Engineer: A phenylalanine on one strand of our target, methylmalonyl-CoA mutase from Actinomycetes, lies beneath a 64-residue minibinder.

The target sequence is: MTRVRPRVLLVELTETPEAARLSRLLRDAGVEVIHAGVLAGAEPILRTAEQEDPDALGVFGGAAPAGLADGLGDVHLFVVGPGNTDDPENPAEPLEALAERLAGGRSHTARIPSDRAR

The starting binder is: MSSYYKGLDENVLRRMEKRYKKDPKKFEKTIELFYRIQKDLGKITFPNDENIDFFLELLEPIVN

Computed backbone of the complex, before any changes:
Amino acid sequence: MTRVRPRVLLVELTETPEAARLSRLLRDAGVEVIHAGVLAGAEPILRTAEQEDPDALGVFGGAAPAGLADGLGDVHLFVVGPGNTDDPENPAEPLEALAERLAGGRSHTARIPSDRAR
Amino acid sequence: MSSYYKGLDENVLRRMEKRYKKDPKKFEKTIELFYRIQKDLGKITFPNDENIDFFLELLEPIVN
């Protein structure tokens, strides 16, 4: 964590109302949100990120422009797309299965955890 | 199910395991919120595993 309150920059490649919805949710979580609006292309986005010095950058309205990720350095990039994914099942099911395995069964046979077997 | 494990880096899984052990209910609610955000706003993609970890940390205060 680079500061006490995370600073997140949100940009839209084209007008994307979902950006304001995420901005509100993050502000409710105590995040400092800078919502820059529409910035088309890697160059204006990188200039804005240099000026604002955010911890993370969220991109709405399309795929991250070429060169953006490489130019951001330590800034955490995430891209929010319209929900057309190749795999609509998210990793929640594997993570839930992992959490259940780690909790073990209180009434189950006691077992040595796999990290202990190492 | 196994494809999801193959898609996540071992270091990310270890950090998620630590979060889970610290507060299992909060971790599960954080993951549920992350997926609800994606259903409502669009799939969130990350260029590397540290960005996933950072994004989950942003959500933790919401789920208390």

How do they meet?

Analyst: That residue is target Phe78, covered by binder Ile44, Phe46 and Phe55. The binder's loop pairs with the neighboring backbone, with helices 2 and 3 on either side. All structures and outcomes here are computed predictions, not measurements.

Engineer: What does mutating binder lysine 43 to proline do?

Analyst: Predicted affinity increases greatly, making this the running best. The loop keeps its backbone hydrogen bond to target Gly81 and rests against Gly81 instead of Thr85. Proline may stiffen the loop usefully, though the pose also shifts, bringing binder Lys29 against target Leu102.

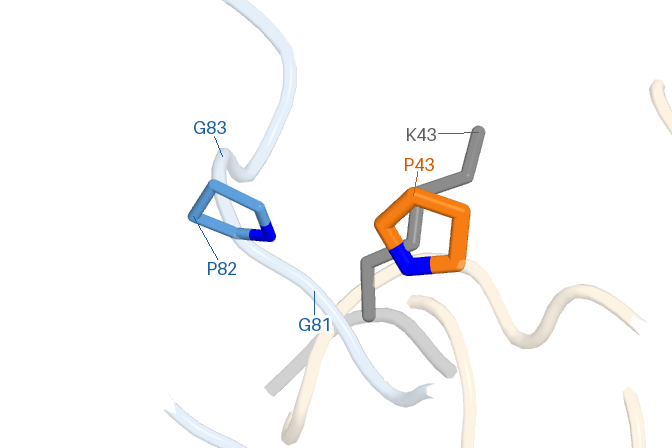
Lysine 43 (gray) to proline (orange), with target Gly81, Pro82 and Gly83 (blue). In every panel, a dashed line is a polar contact in that particular model; the text counts only contacts that most of the models share.

Engineer: Building on that, what about glutamate 32 to alanine, isoleucine 44 to lysine, glutamate 57 to glutamine and isoleucine 62 to asparagine?

Analyst: The variant ranks far lower, with no reliable placement. Ile44 covered target Phe78 and Val80, and Ile62 met target Leu25, Ala29 and Ala99. Polar replacements probably suit those greasy surfaces poorly.

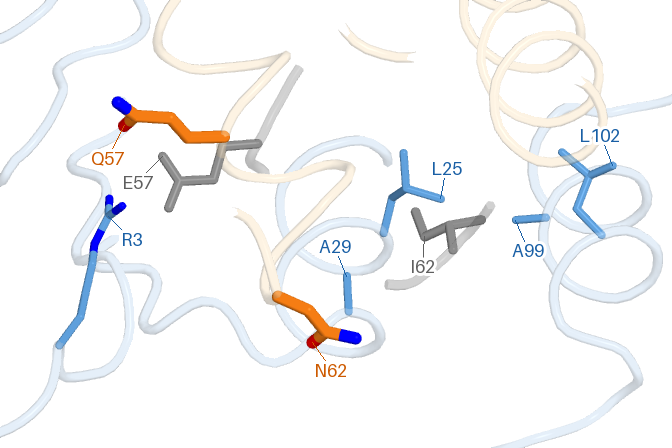
Isoleucine 62 to asparagine and glutamate 57 to glutamine, overlaid on the earlier pose near target Leu25 and Ala29.

Engineer: And threonine 45 to glutamate?

Analyst: The rank is about unchanged. This loop position bonds to target Val79 through its backbone, which either residue can do.

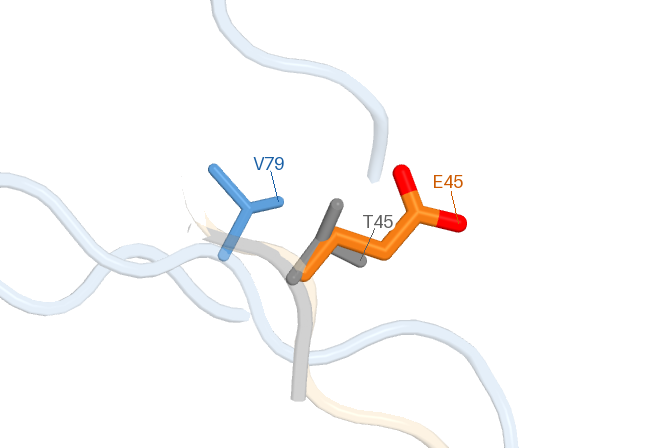
Threonine 45 to glutamate, with target Val79.

Engineer: How about leucine 41 to proline, isoleucine 44 to valine, phenylalanine 46 to tyrosine and asparagine 51 to aspartate?

Analyst: That is a large predicted loss, leaving the pose uncertain. Leu41 nestled against target Glu18, Arg21, Leu22 and Leu95. Proline could remove that packing and distort helix 2, but its effect isn't isolated.

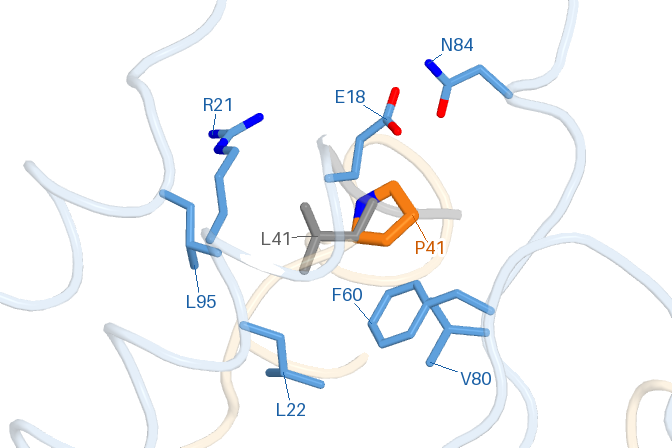
Leucine 41 to proline, overlaid on the earlier pose near target Glu18 and Leu22.

Engineer: Valine 63 to isoleucine?

Analyst: Predicted affinity holds about level. Either side chain on helix 3 only grazes target Leu102.

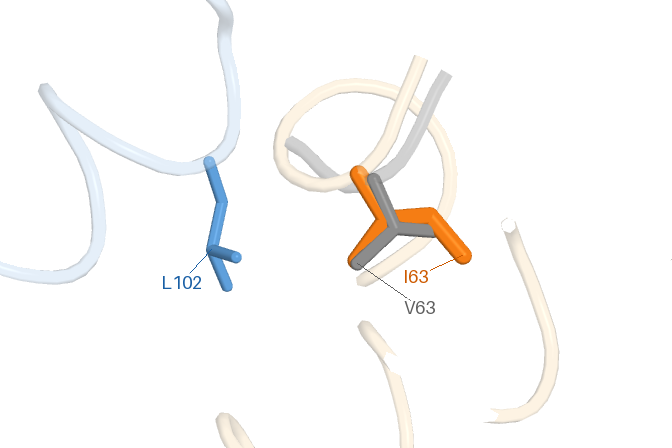
Valine 63 to isoleucine, with target Leu102.

Engineer: What of glutamate 32 to alanine, isoleucine 44 to valine, phenylalanine 46 to tyrosine and proline 61 to glycine?

Analyst: Predicted affinity decreases sharply. Ala32 gives up a salt bridge to target Arg101, Val44 no longer reaches target Val80, and Gly61 hardly meets target Ala29. Tyr46 stays on target Phe78. The separate losses may add up.

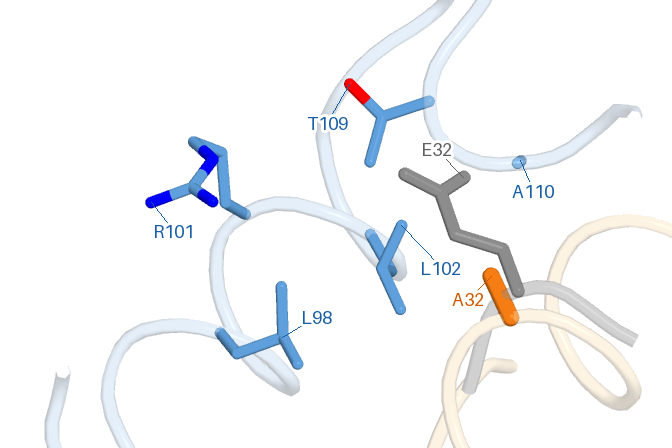
Glutamate 32 to alanine, with target Leu98, Arg101 and Leu102.

Engineer: Isoleucine 37 to leucine, threonine 45 to glutamate, asparagine 51 to aspartate and valine 63 to isoleucine?

Analyst: This ranks higher and becomes the running best. Asp51 keeps the hydrogen bonds to target His76 and Leu77, while Leu37 retains target Leu95 but leaves Leu25. The mutations at 45 and 63 were neutral alone, which suggests 37 or 51, although their contacts don't explain the gain.

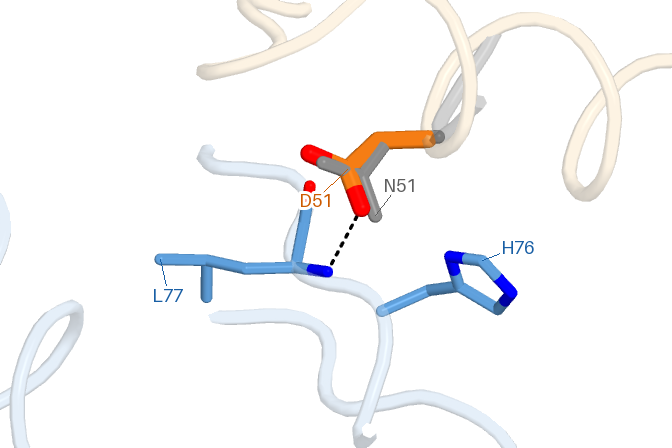
Asparagine 51 to aspartate, with target His76 and Leu77.

Engineer: From there, lysine 29 to serine, leucine 41 to phenylalanine, glycine 42 to glutamate and phenylalanine 55 to tryptophan?

Analyst: It ranks far worse and finds no dependable pose. Gly42 skirted the target from Val80 to Asn84, where a side chain may not fit. Larger rings at 41 and 55 could add crowding, and serine may miss Lys29's hydrogen bond to target Leu102.

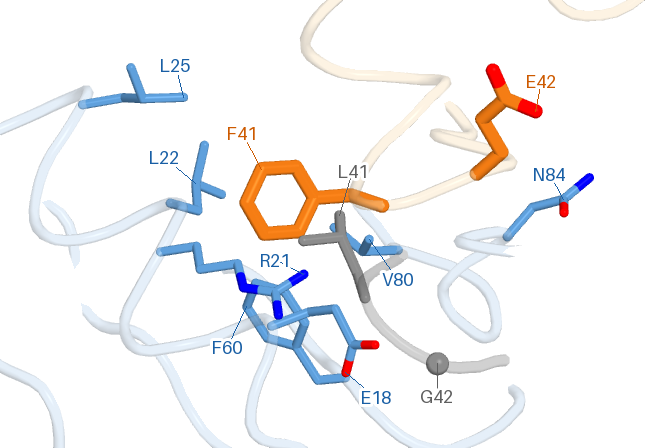
Leucine 41 to phenylalanine and glycine 42 to glutamate, overlaid on the earlier pose near target Leu22 and Val80.

Engineer: Tyrosine 4 to serine, lysine 6 to glutamate, glutamate 45 to threonine and aspartate 51 to asparagine?

Analyst: Predicted affinity is lower. The reversions at 45 and 51 keep their contacts, but binder positions 4, 6 and 35 lose touch with the target loop carrying Asp87 and Asn90. Either that or removing negative charge beside the strand might matter.

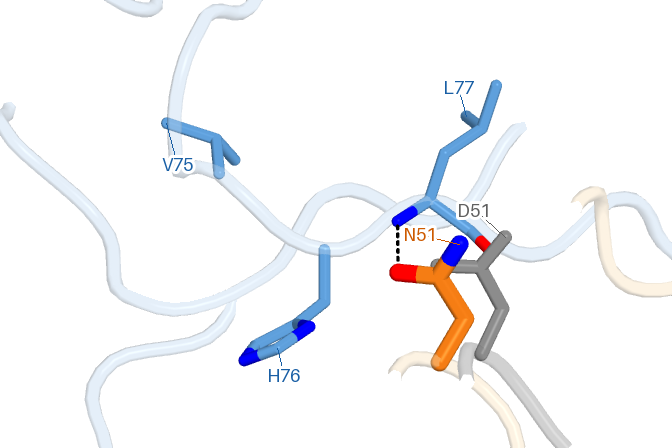
Aspartate 51 to asparagine, with target His76 and Leu77.

Engineer: What happens with glutamate 32 to lysine, lysine 39 to alanine, proline 47 to leucine and phenylalanine 54 to histidine?

Analyst: The variant ranks lower. Its pose shifts, Lys32 cannot bridge to target Arg101, Ala39 loses target Asn90 and Ala92, and His54 loses target Ala56. Any of these could contribute.

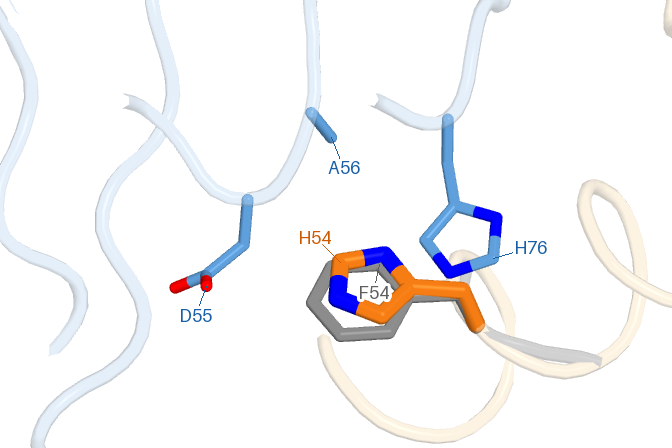
Phenylalanine 54 to histidine, with target Asp55, Ala56 and His76.

Engineer: Serine 3 to lysine, glycine 42 to glutamate, isoleucine 44 to phenylalanine and phenylalanine 55 to tyrosine?

Analyst: A large predicted loss follows, with no trustworthy pose. Ile44 and Phe55 both lay against target Phe78, so extra bulk there, or again at 42, plausibly spoils the fit.

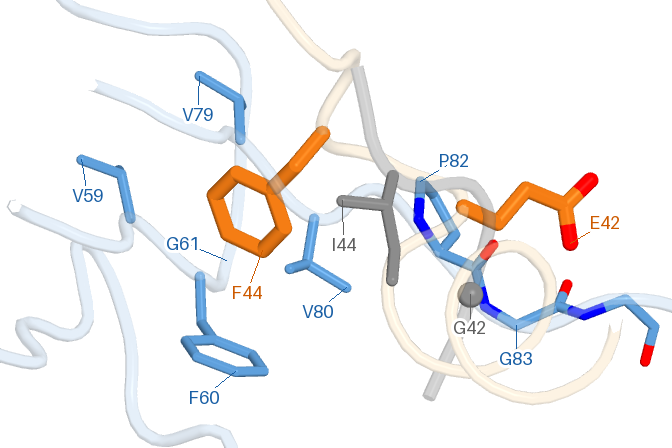
Isoleucine 44 to phenylalanine and glycine 42 to glutamate, overlaid on the earlier pose near target Val80 and Pro82.

Engineer: Serine 3 to methionine, tyrosine 35 to tryptophan, aspartate 40 to tryptophan and leucine 41 to glutamate?

Analyst: Predicted affinity decreases. Trp40 spreads across target Ala92 to Leu95, but Trp35 loses the hydrogen bond to target Asp87, and Glu41 puts charge against target Leu22. Those costs may outweigh the added packing.

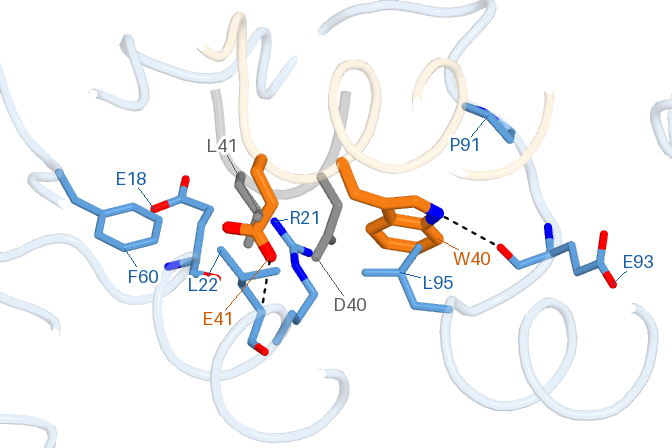
Leucine 41 to glutamate and aspartate 40 to tryptophan, with target Arg21, Leu22 and Leu95.

Engineer: Lysine 6 to asparagine, tyrosine 35 to valine, proline 43 to phenylalanine and phenylalanine 55 to isoleucine?

Analyst: This ranks much lower, and its placement is unresolved. It removes the proline that helped earlier, along with rings that met target Asn90 and Phe78, so several causes are plausible.

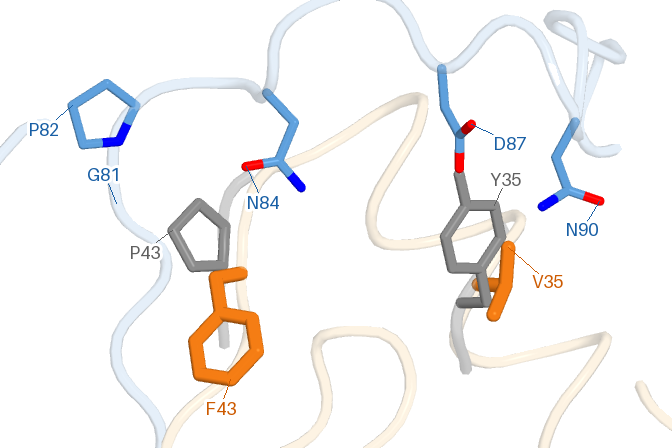
Proline 43 to phenylalanine and tyrosine 35 to valine, overlaid on the earlier pose near target Gly81 and Asp87.

Engineer: Arginine 36 to glutamine?

Analyst: It ranks about the same and isn't kept. On helix 2, glutamine trades a salt bridge with target Glu93 for a hydrogen bond to its backbone, and removes a positive charge near target Arg101. The effects may cancel.

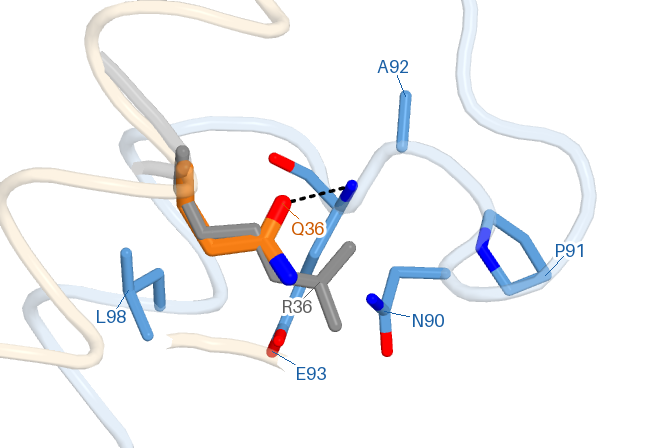
Arginine 36 to glutamine, with target Glu93 and Leu98.

Engineer: Tyrosine 4 to histidine, leucine 33 to phenylalanine, tyrosine 35 to threonine and leucine 58 to methionine?

Analyst: That is a predicted loss. In a shifted pose, Phe33 adds target Leu25 and Ala99, but Met58 exchanges target Pro6 and Val8 for Leu26, and Thr35 loses target Asp87 and Asn90. The new packing apparently doesn't compensate.

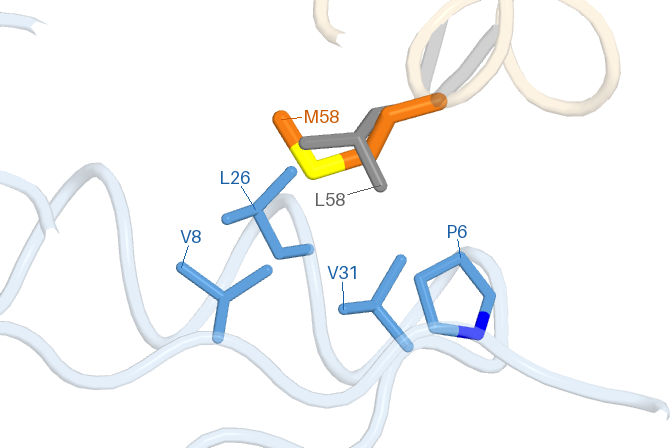
Leucine 58 to methionine, with target Pro6, Val8, Leu26 and Val31.

Engineer: Serine 2 to threonine, leucine 37 to tyrosine, leucine 41 to tyrosine and glutamate 50 to serine?

Analyst: Predicted affinity is far lower. Both tyrosines miss target Leu95, which the leucines touched, and salt bridges to target Glu93 and Arg101 disappear. The rings may be too large for this face of helix 2.

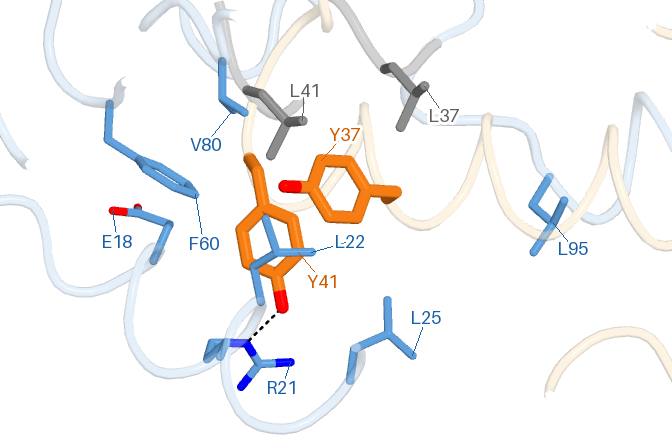
Leucines 37 and 41 to tyrosine, with target Leu22, Leu25 and Leu95.

Engineer: Methionine 1 to serine, phenylalanine 27 to methionine, arginine 36 to glutamine and aspartate 40 to glutamine?

Analyst: The variant ranks better and becomes the running best. Gln40 replaces a salt bridge to target Arg21 with a hydrogen bond, and both glutamines reach target Ala92 and the Glu93 backbone. Ser1 and Met27 make little or no contact. Since Gln36 was neutral alone, Gln40 or the pair may be responsible, though nothing isolates that.

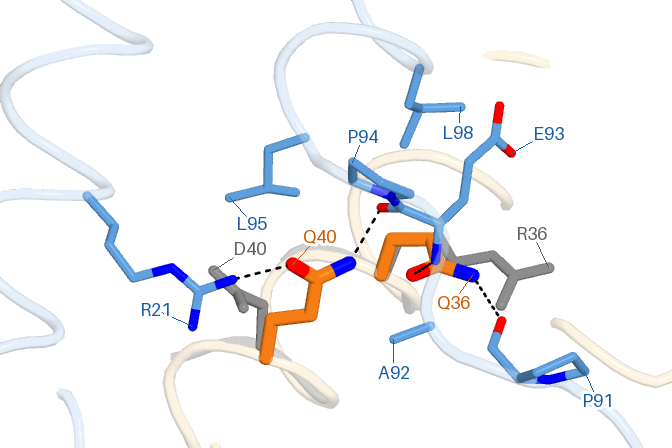
Arginine 36 and aspartate 40 to glutamine, with target Arg21, Ala92 and Glu93.

Engineer: Which design is best overall?

Analyst: That one, with predicted affinity far above the start. It carries forward Ser1, Met27, Gln36, Leu37, Gln40, Pro43, Glu45, Asp51 and Ile63.

Its sequence is: SSSYYKGLDENVLRRMEKRYKKDPKKMEKTIELFYQLQKQLGPIEFPNDEDIDFFLELLEPIIN

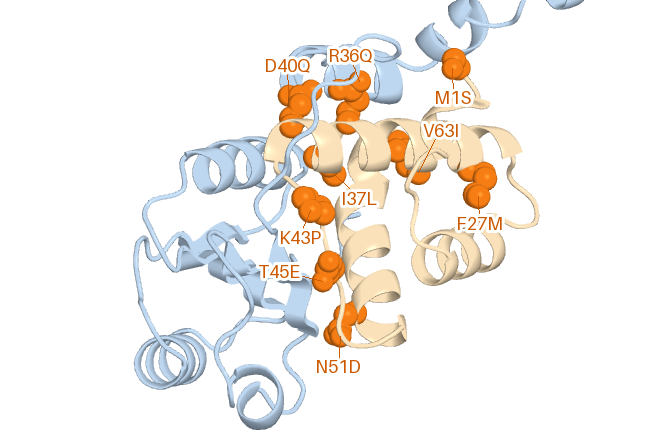
The final complex, with the target pale blue, the binder pale orange and mutated side chains as orange spheres.

Engineer: What does this target want from a binder?

Analyst: The predictions favor a loop whose backbone pairs with target Val79 and Gly81, with proline at 43, the only individually demonstrated gain. They favor hydrophobic Ile44, Phe46 and Phe55 around target Phe78, leucines at 37, 41 and 58, and Asp51 and Phe54 against target His76. Along helix 2, they favor Glu32 opposite target Arg101, with Tyr35, Gln36 and Gln40 hydrogen bonding to the target loop from Asp87 to Glu93.

Binder positions 45 and 63 tolerate the mutations tried. The predictions disfavor extra bulk at 41, 42, 44 and 55, and charge at 41 or 44, though those warnings all come from combined mutations.